Fitting a Minibinder to a Bacterial Thioredoxin Family Protein

A site that mixes exposed backbone, nonpolar side chains and acidic groups poses several chemical problems at once. A binder must replace the water it strips from polar groups, cover the nonpolar surface without crowding it, and accommodate the charges. The target here, a bacterial thioredoxin family protein, presented such a site to a 93-residue minibinder. All structures and effects on binding were predicted rather than measured, and may be mistaken.

Target sequence: MEIKVLGTGCPNCITLEKRVQRAVKESGIIANITKIEDIEKIMEYDVMSTPALVIDEKILIKGRVPSVDEIKELLNNKVISFNPQIRT

Starting binder: SKERIREALEEVVEDVMKIEDEGSFMDDAQLLMVRFVKENMPGYKEEKIRYLIDKIKEKLKNVKNENGKFLTLEEGRERLREVRDFVLEVINQ

Predicted complex (target, then binder):
Amino acid sequence: MEIKVLGTGCPNCITLEKRVQRAVKESGIIANITKIEDIEKIMEYDVMSTPALVIDEKILIKGRVPSVDEIKELLNNKVISFNPQIRT
Amino acid sequence: SKERIREALEEVVEDVMKIEDEGSFMDDAQLLMVRFVKENMPGYKEEKIRYLIDKIKEKLKNVKNENGKFLTLEEGRERLREVRDFVLEVINQ
Repeated sequence: MEIKVLGTGCPNCITLEKRVQRAVKESGIIANITKIEDIEKIMEYDVMSTPALVIDEKILIKGRVPSVDEIKELLNNKVISFNPQIRT
Repeated sequence: SKERIREALEEVVEDVMKIEDEGSFMDDAQLLMVRFVKENMPGYKEEKIRYLIDKIKEKLKNVKNENGKFLTLEEGRERLREVRDFVLEVINQ
């Protein structure tokens, strides 16, 4: 599982990274957490706001910092595939 | 046309000025302004485009003041105005 935190070092980006680290630890999953801090690389994801949370190349959160519990739910949904219509 | 580019710039700047979240203002401003320059100035030399992008990154960089605090919303908005003026200068060439 690849988790990317998009942001150039803003206060919200720092908080998001910390919460992601905690959520992964508490979930007990194996994940690689990477920061993408270059704005031009961030733009390759076509997001209009930061921070952004990307899991396995899917943008799940943009423009806000989710709680640790919300991130844990997102991680769990990726493992189980939450979309009942098998969306790609 | 230069007039359409100026109008688009004013719209983007106005949209960025509406951002009230201090914790994301500088990143979001950077994102929107770099996107504007890349998408709305195709008739300009790549050297000028790179100059503007580097200026945007420099002026809207997340920095801490002398007290170890990030810039306030008002300070970020002033940085955005400086960036707007740089972009306008290139547009008007």

In the starting model, the binder's second helix lay across the site, with D27 and D28 hydrogen-bonding to target threonines and L31, V34 and R35 covering the patch around target I39, M43 and M48. From the third helix, R50 and K57 reached the target's acidic edge, while binder loops met the region around target C10 and N12. Each mutant was made from, and compared with, the best design so far, called the incumbent.

The first mutant combined K38R in the second helix with K57F in the third, and scored below the starting design. Both lysines had formed salt bridges with target E40, and K57 also paired with target D38. No reliable complex was obtained. Replacing a cation with an aromatic ring beside these acids was a plausible cause, but its effect could not be separated from that of K38R.

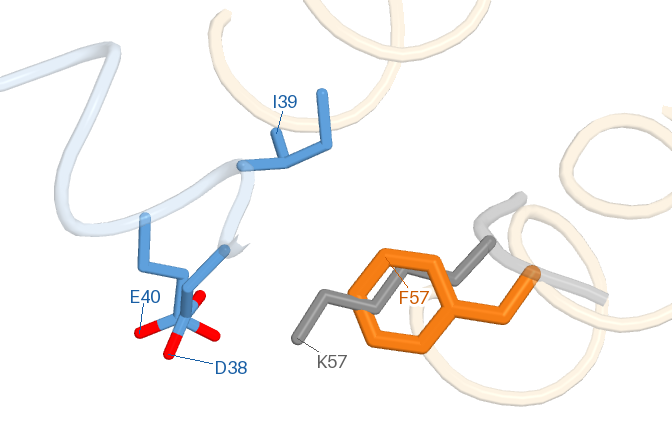
Binder substitution K57F beside target D38, I39 and E40, with the old side chain in gray, the new one in orange and target residues in blue. Only one of the repeated predictions is pictured each time, with dashes for its possible hydrogen bonds; the text goes by what most predictions agree on, which may be fewer bonds.

S24H, in the loop before the second helix, left the ranking essentially unchanged. Serine had only grazed target N12 and T50, and histidine did little more, also brushing target C10. There seemed to be room for the ring but no reward for it, and the starting design was kept.

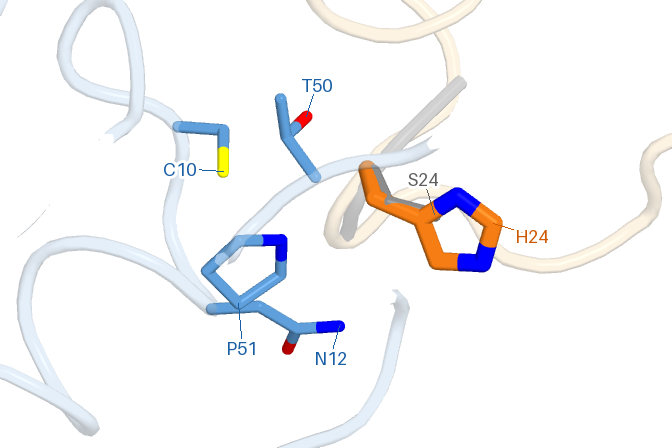
Binder substitution S24H near target C10, N12, T50 and P51.

The pair R35P and K57D came out behind in the prediction. Binder R35, in the second helix, had rested against target M48, and K57 had bridged target D38 and E40. The mutant could not be placed with confidence, and either substitution might have been responsible: proline tends to disrupt a helix, while aspartate would bring negative charge to an already acidic edge.

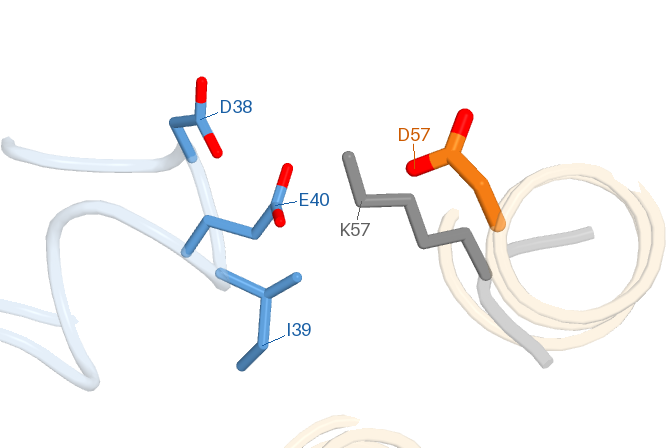
Binder substitution K57D beside target D38, I39 and E40.

V34A, in the second helix, gave a predicted gain and became the incumbent. Alanine kept the contact that valine had made with target M43. In addition, binder K38 now touched that methionine, and binder R35 gained a hydrogen bond to the backbone of target V47. Trimming the branched side chain may have let the helix settle more favorably, and alanine also suits a helix better than valine.

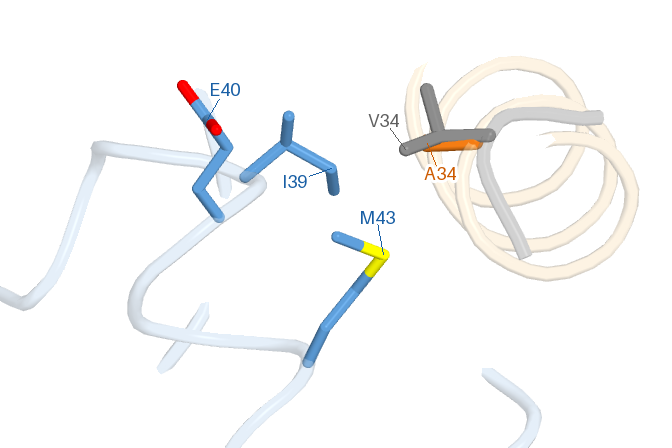
Binder substitution V34A with target I39, E40 and M43.

With S24Y added to this incumbent, predicted affinity decreased. Serine had lain at the fringe of target C10, N12 and T50, whereas the tyrosine mutant yielded no dependable arrangement. Since histidine had been tolerated earlier, a ring as such was probably acceptable, but the longer tyrosine may have exceeded the space available.

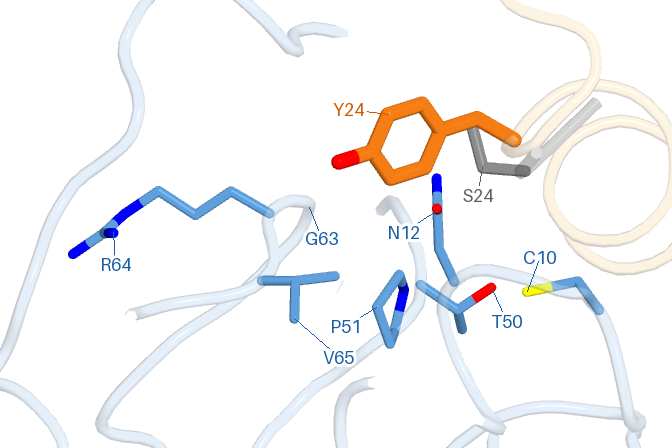
Binder substitution S24Y among target C10, N12, T50, P51 and R64.

A mutant carrying E3N in the first helix and V63P in the loop after the third ranked better, and both substitutions were carried forward. Position 3 made no lasting contact with the target as either glutamate or asparagine. Proline, unlike valine, lay against target C10, and binder M26 joined it there, while R35 gained a hydrogen bond to the backbone of target M43. In exchange, binder N62 lost its contacts with target T8 and G9, and L31 left target M43. Proline may have reshaped the loop usefully, although neither substitution was tested alone.

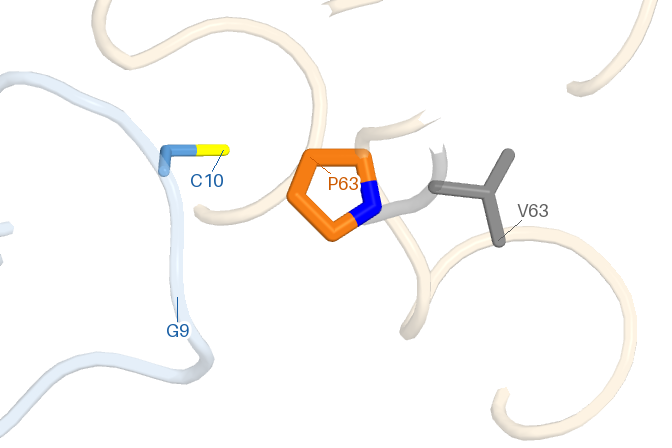
Binder substitution V63P next to target G9 and C10.

D27T in the second helix and K61R in a loop together scored about level with the incumbent and were not retained. Threonine still hydrogen-bonded to target T8 and added contact with target G7, but lacked aspartate's bond to the T8 backbone. Arginine lost the faint contacts of lysine with target T8 and E37. Elsewhere, binder N62 replaced M26 and P63 against target C10, so gains and losses may have cancelled.

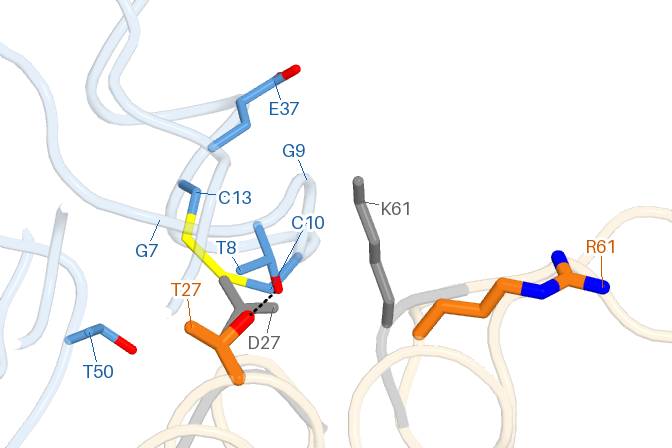
Binder substitutions D27T and K61R with target G7, T8, C10, E37 and T50.

L31W, in the middle of the second helix, produced a large predicted loss. Leucine had nestled among target I39, V47, M48 and S49, and with tryptophan no convincing complex emerged. Both side chains are hydrophobic, so the likely difficulty was shape: a broad, rigid indole may not have fitted a space that suited leucine.

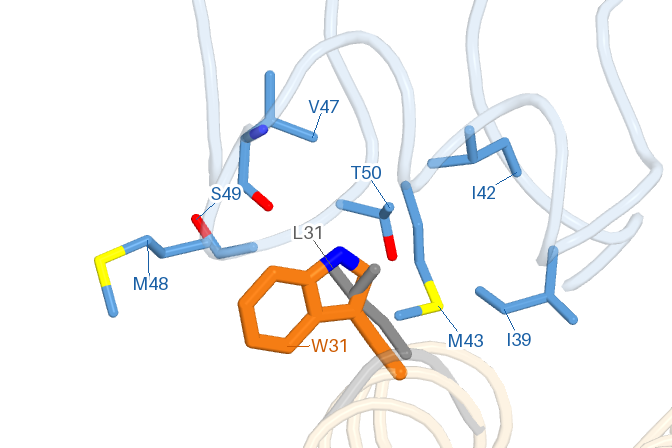
Binder substitution L31W amid target I39, M43, V47, M48 and S49.

The reversion A34V, combined with R50K in the third helix, ranked far worse. Valine still touched target M43, but lysine did not maintain arginine's salt bridge to target E40. Binder R35 lost its hydrogen bonds to the backbone of target M43 and Y45 and paired with target D46 instead. Added contacts from binder L31 and K38 evidently did not compensate. Renewed crowding at position 34, the shorter reach of lysine, or both could have explained the result.

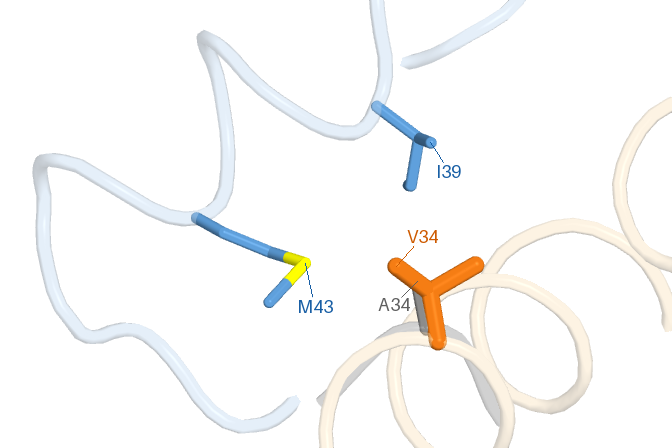
Binder substitution A34V beside target I39 and M43.

The loop substitutions G23A and K61G together scored below the incumbent. Binder G23 had made a main-chain hydrogen bond with the backbone of target N12; alanine lost it and leaned on target P11. Binder D28 also gave up a bond to target T50 as D27 gained one, while position 61 stayed peripheral. Glycine may have allowed a backbone conformation that alanine disfavored, though extra flexibility at position 61 could also have mattered.

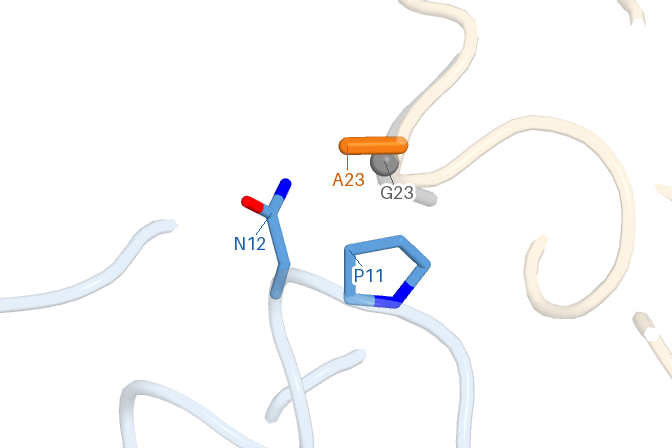
Binder substitution G23A near target P11 and N12.

With D21A, in the loop before the second helix, predicted affinity decreased sharply. Aspartate had hydrogen-bonded to target N12, whereas alanine made no persistent contact, and binder M26 and P63 both came away from target C10. This single substitution suggested that the carboxylate, a good acceptor for an asparagine amide, helped hold that end of the interface in position.

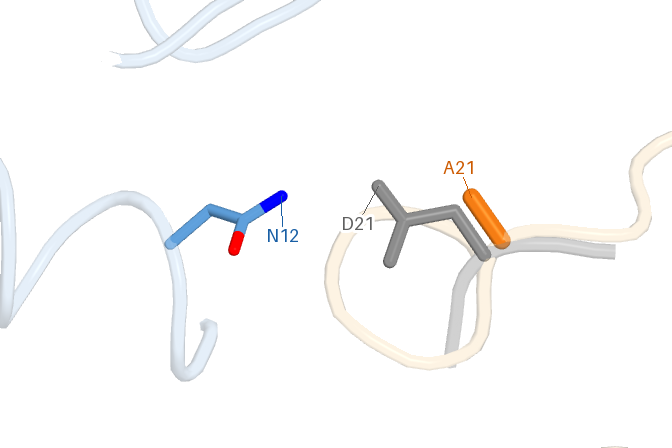
Binder substitution D21A opposite target N12.

D21Y with D27L came out far behind in the prediction. Tyrosine merely skimmed target P11 and N12, and leucine touched target G7 and T50 but could not reproduce the hydrogen bonds to target T8. The backbone bond from binder G23 to target N12 disappeared as well. Together, the larger and less polar side chains probably left target polar groups without suitable partners.

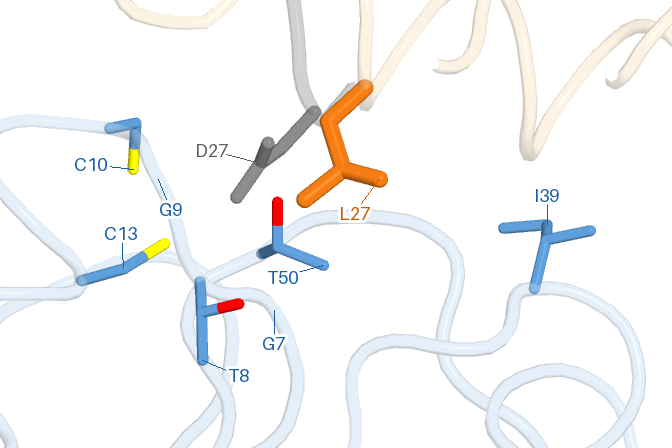
Binder substitution D27L with target G7, T8, C10 and T50.

F70M, in the loop following the third helix, scored far below the incumbent. Phenylalanine had covered target P11 and I14, but methionine reached only the proline. Binder G23 and R35 also lost hydrogen bonds to the target backbone, and M26 left target C10. The flat ring may have braced the binder in a way that a flexible chain could not.

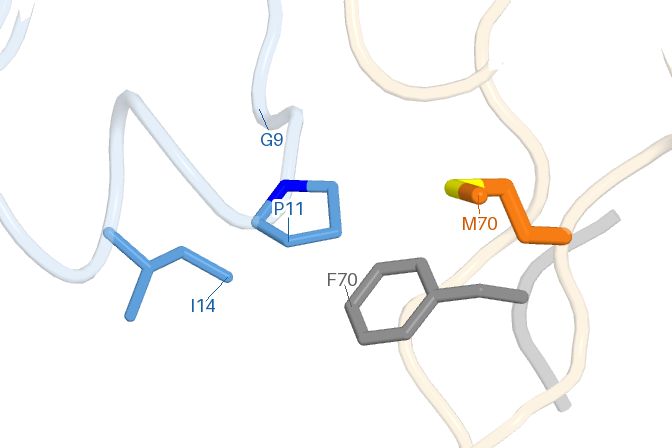
Binder substitution F70M beside target G9, P11 and I14.

L31M and A34G, about a turn apart in the second helix, together ranked far worse. Leucine had sat among target I39, V47, M48 and S49, and alanine against target M43, but the mutant's placement was too uncertain for new contacts to be assigned. Methionine may have filled the space less snugly than leucine, and glycine both removes a methyl group and tends to weaken a helix. The pair could not show which mattered more.

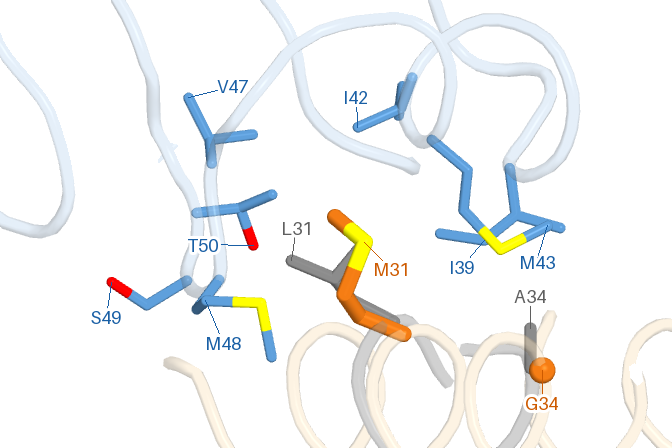
Binder substitutions L31M and A34G with target I39, M43, V47, M48 and S49.

D27S, in the second helix, produced a large predicted gain and became the incumbent. Serine preserved aspartate's hydrogen bonds to the side chain and backbone of target T8 and added one to target T50. Binder S24, Q30 and N62 gained contact with target N12, T8 and C10, respectively, although P63 left that cysteine. A small, neutral hydroxyl probably satisfied this polar niche without the cost of burying a charge. Threonine, tried alongside K61R, had not made all the same bonds, perhaps because of its extra methyl group.

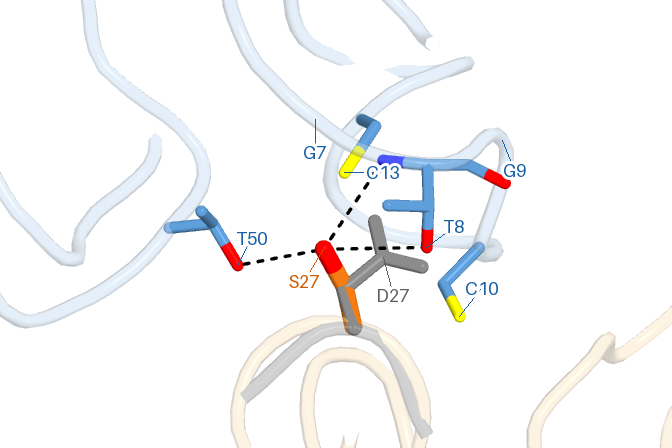
Binder substitution D27S with target G7, T8, C10 and T50.

The combination of D21E in the loop and D28S in the second helix came out far behind this incumbent in the prediction. Glutamate retained the hydrogen bond to target N12. Serine still bonded to the backbone of target T50, but it engaged the T50 side chain through its own main chain and lost aspartate's contact with target S49. The shorter reach at position 28 or the extra length at position 21 may have strained the fit, though these modest changes in contact did not fully explain so large a loss.

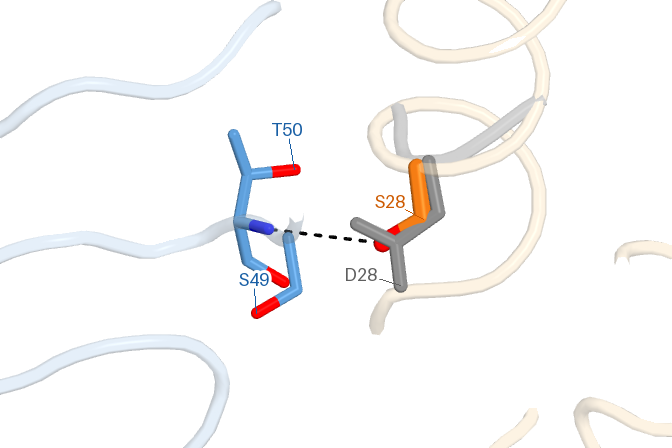
Binder substitution D28S beside target S49 and T50.

K38Q, late in the second helix, made no appreciable difference to predicted affinity and was not adopted. Lysine had rested on target M43, whereas glutamine only brushed target E40 and M43, and binder K57 no longer lay as closely against E40. By this stage K38 had no salt bridge to lose, which may explain why its charge was dispensable.

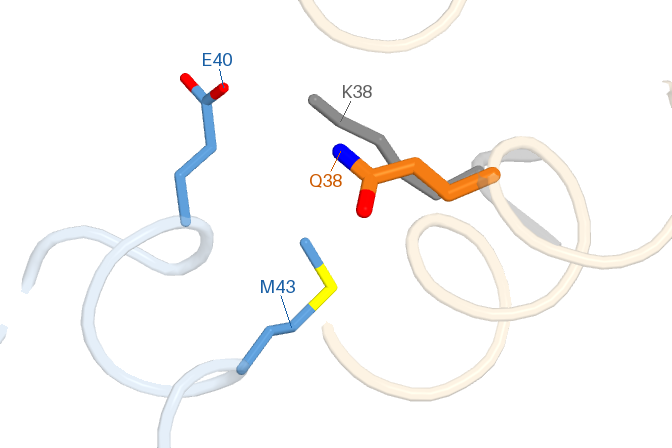
Binder substitution K38Q near target E40 and M43.

The loop substitution F70P scored below the incumbent. Like methionine before it, proline kept the contact with target P11 but did not reach target I14. Binder S24 and Q30 also drew away from target N12 and T8. The two replacements together suggested that phenylalanine was valuable because it spanned both nonpolar target residues.

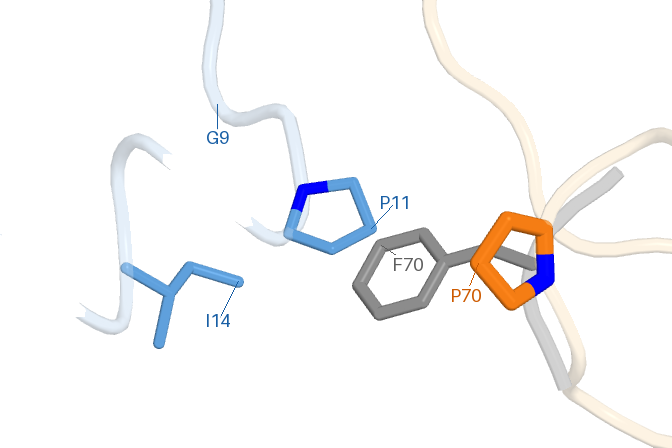
Binder substitution F70P beside target G9, P11 and I14.

S24T, in the loop before the second helix, ranked about even with the incumbent, which was kept. Threonine preserved serine's contact with target N12 and added hydrogen bonds to the backbone and side chain of target T50, while binder N62 left target C10. The new bonds brought no predicted gain, perhaps because they only replaced bonds to water or were offset by the lost contact.

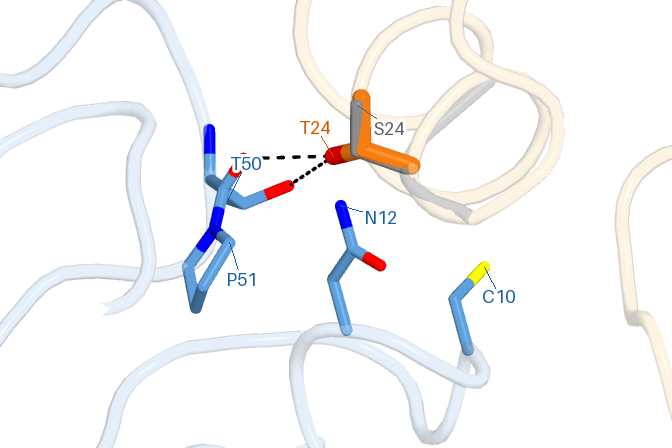
Binder substitution S24T near target C10, N12, T50 and P51.

The best design overall was therefore the D27S mutant, which also carried V34A, E3N and V63P. It ranked far better than the starting design, and its interface was predicted with confidence.

Final binder: SKNRIREALEEVVEDVMKIEDEGSFMSDAQLLMARFVKENMPGYKEEKIRYLIDKIKEKLKNPKNENGKFLTLEEGRERLREVRDFVLEVINQ

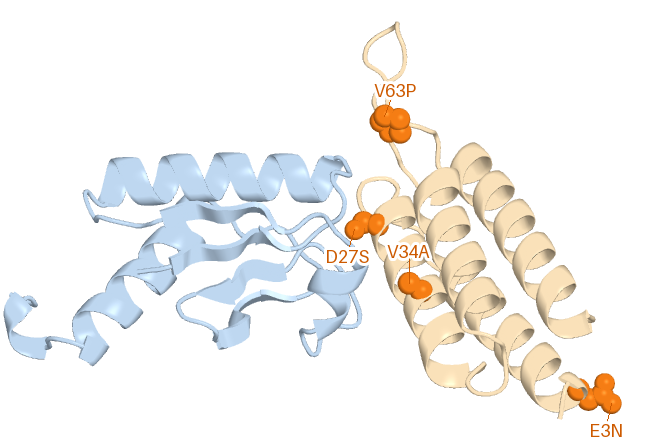
The whole final complex, with the target in pale blue, the binder in pale orange and the side chains that differ from the start as orange spheres.

Against this target, the predictions favored a second helix with modest, closely fitted side chains. The polar niche between target T8 and T50 was best served by serine at binder position 27, with D28 beside it bonding to T50. The nonpolar patch around target I39, M43 and M48 suited leucine at position 31 and alanine at position 34, while binder R35 supplied hydrogen bonds to the neighboring target backbone. At the acidic edge formed by target D38 and E40, the better-ranked designs kept the positive charges of binder R50 and K57. At the other end, they kept binder D21 and G23 as hydrogen-bonding partners for target N12, and the aromatic ring of F70 across target P11 and I14.

The predictions disfavored tryptophan at binder position 31, tyrosine at 24, removal of the acceptor at 21, and side chains at 70 that fell short of target I14. Proline or glycine in the second helix, loss of the cation at 57 and a nonpolar residue at 27 also appeared in mutants that ranked worse, though only alongside other substitutions. Histidine or threonine at 24 and glutamine at 38 were tolerated without benefit. The clearest predicted gains came from making a side chain smaller while keeping the chemistry that its target neighbors required.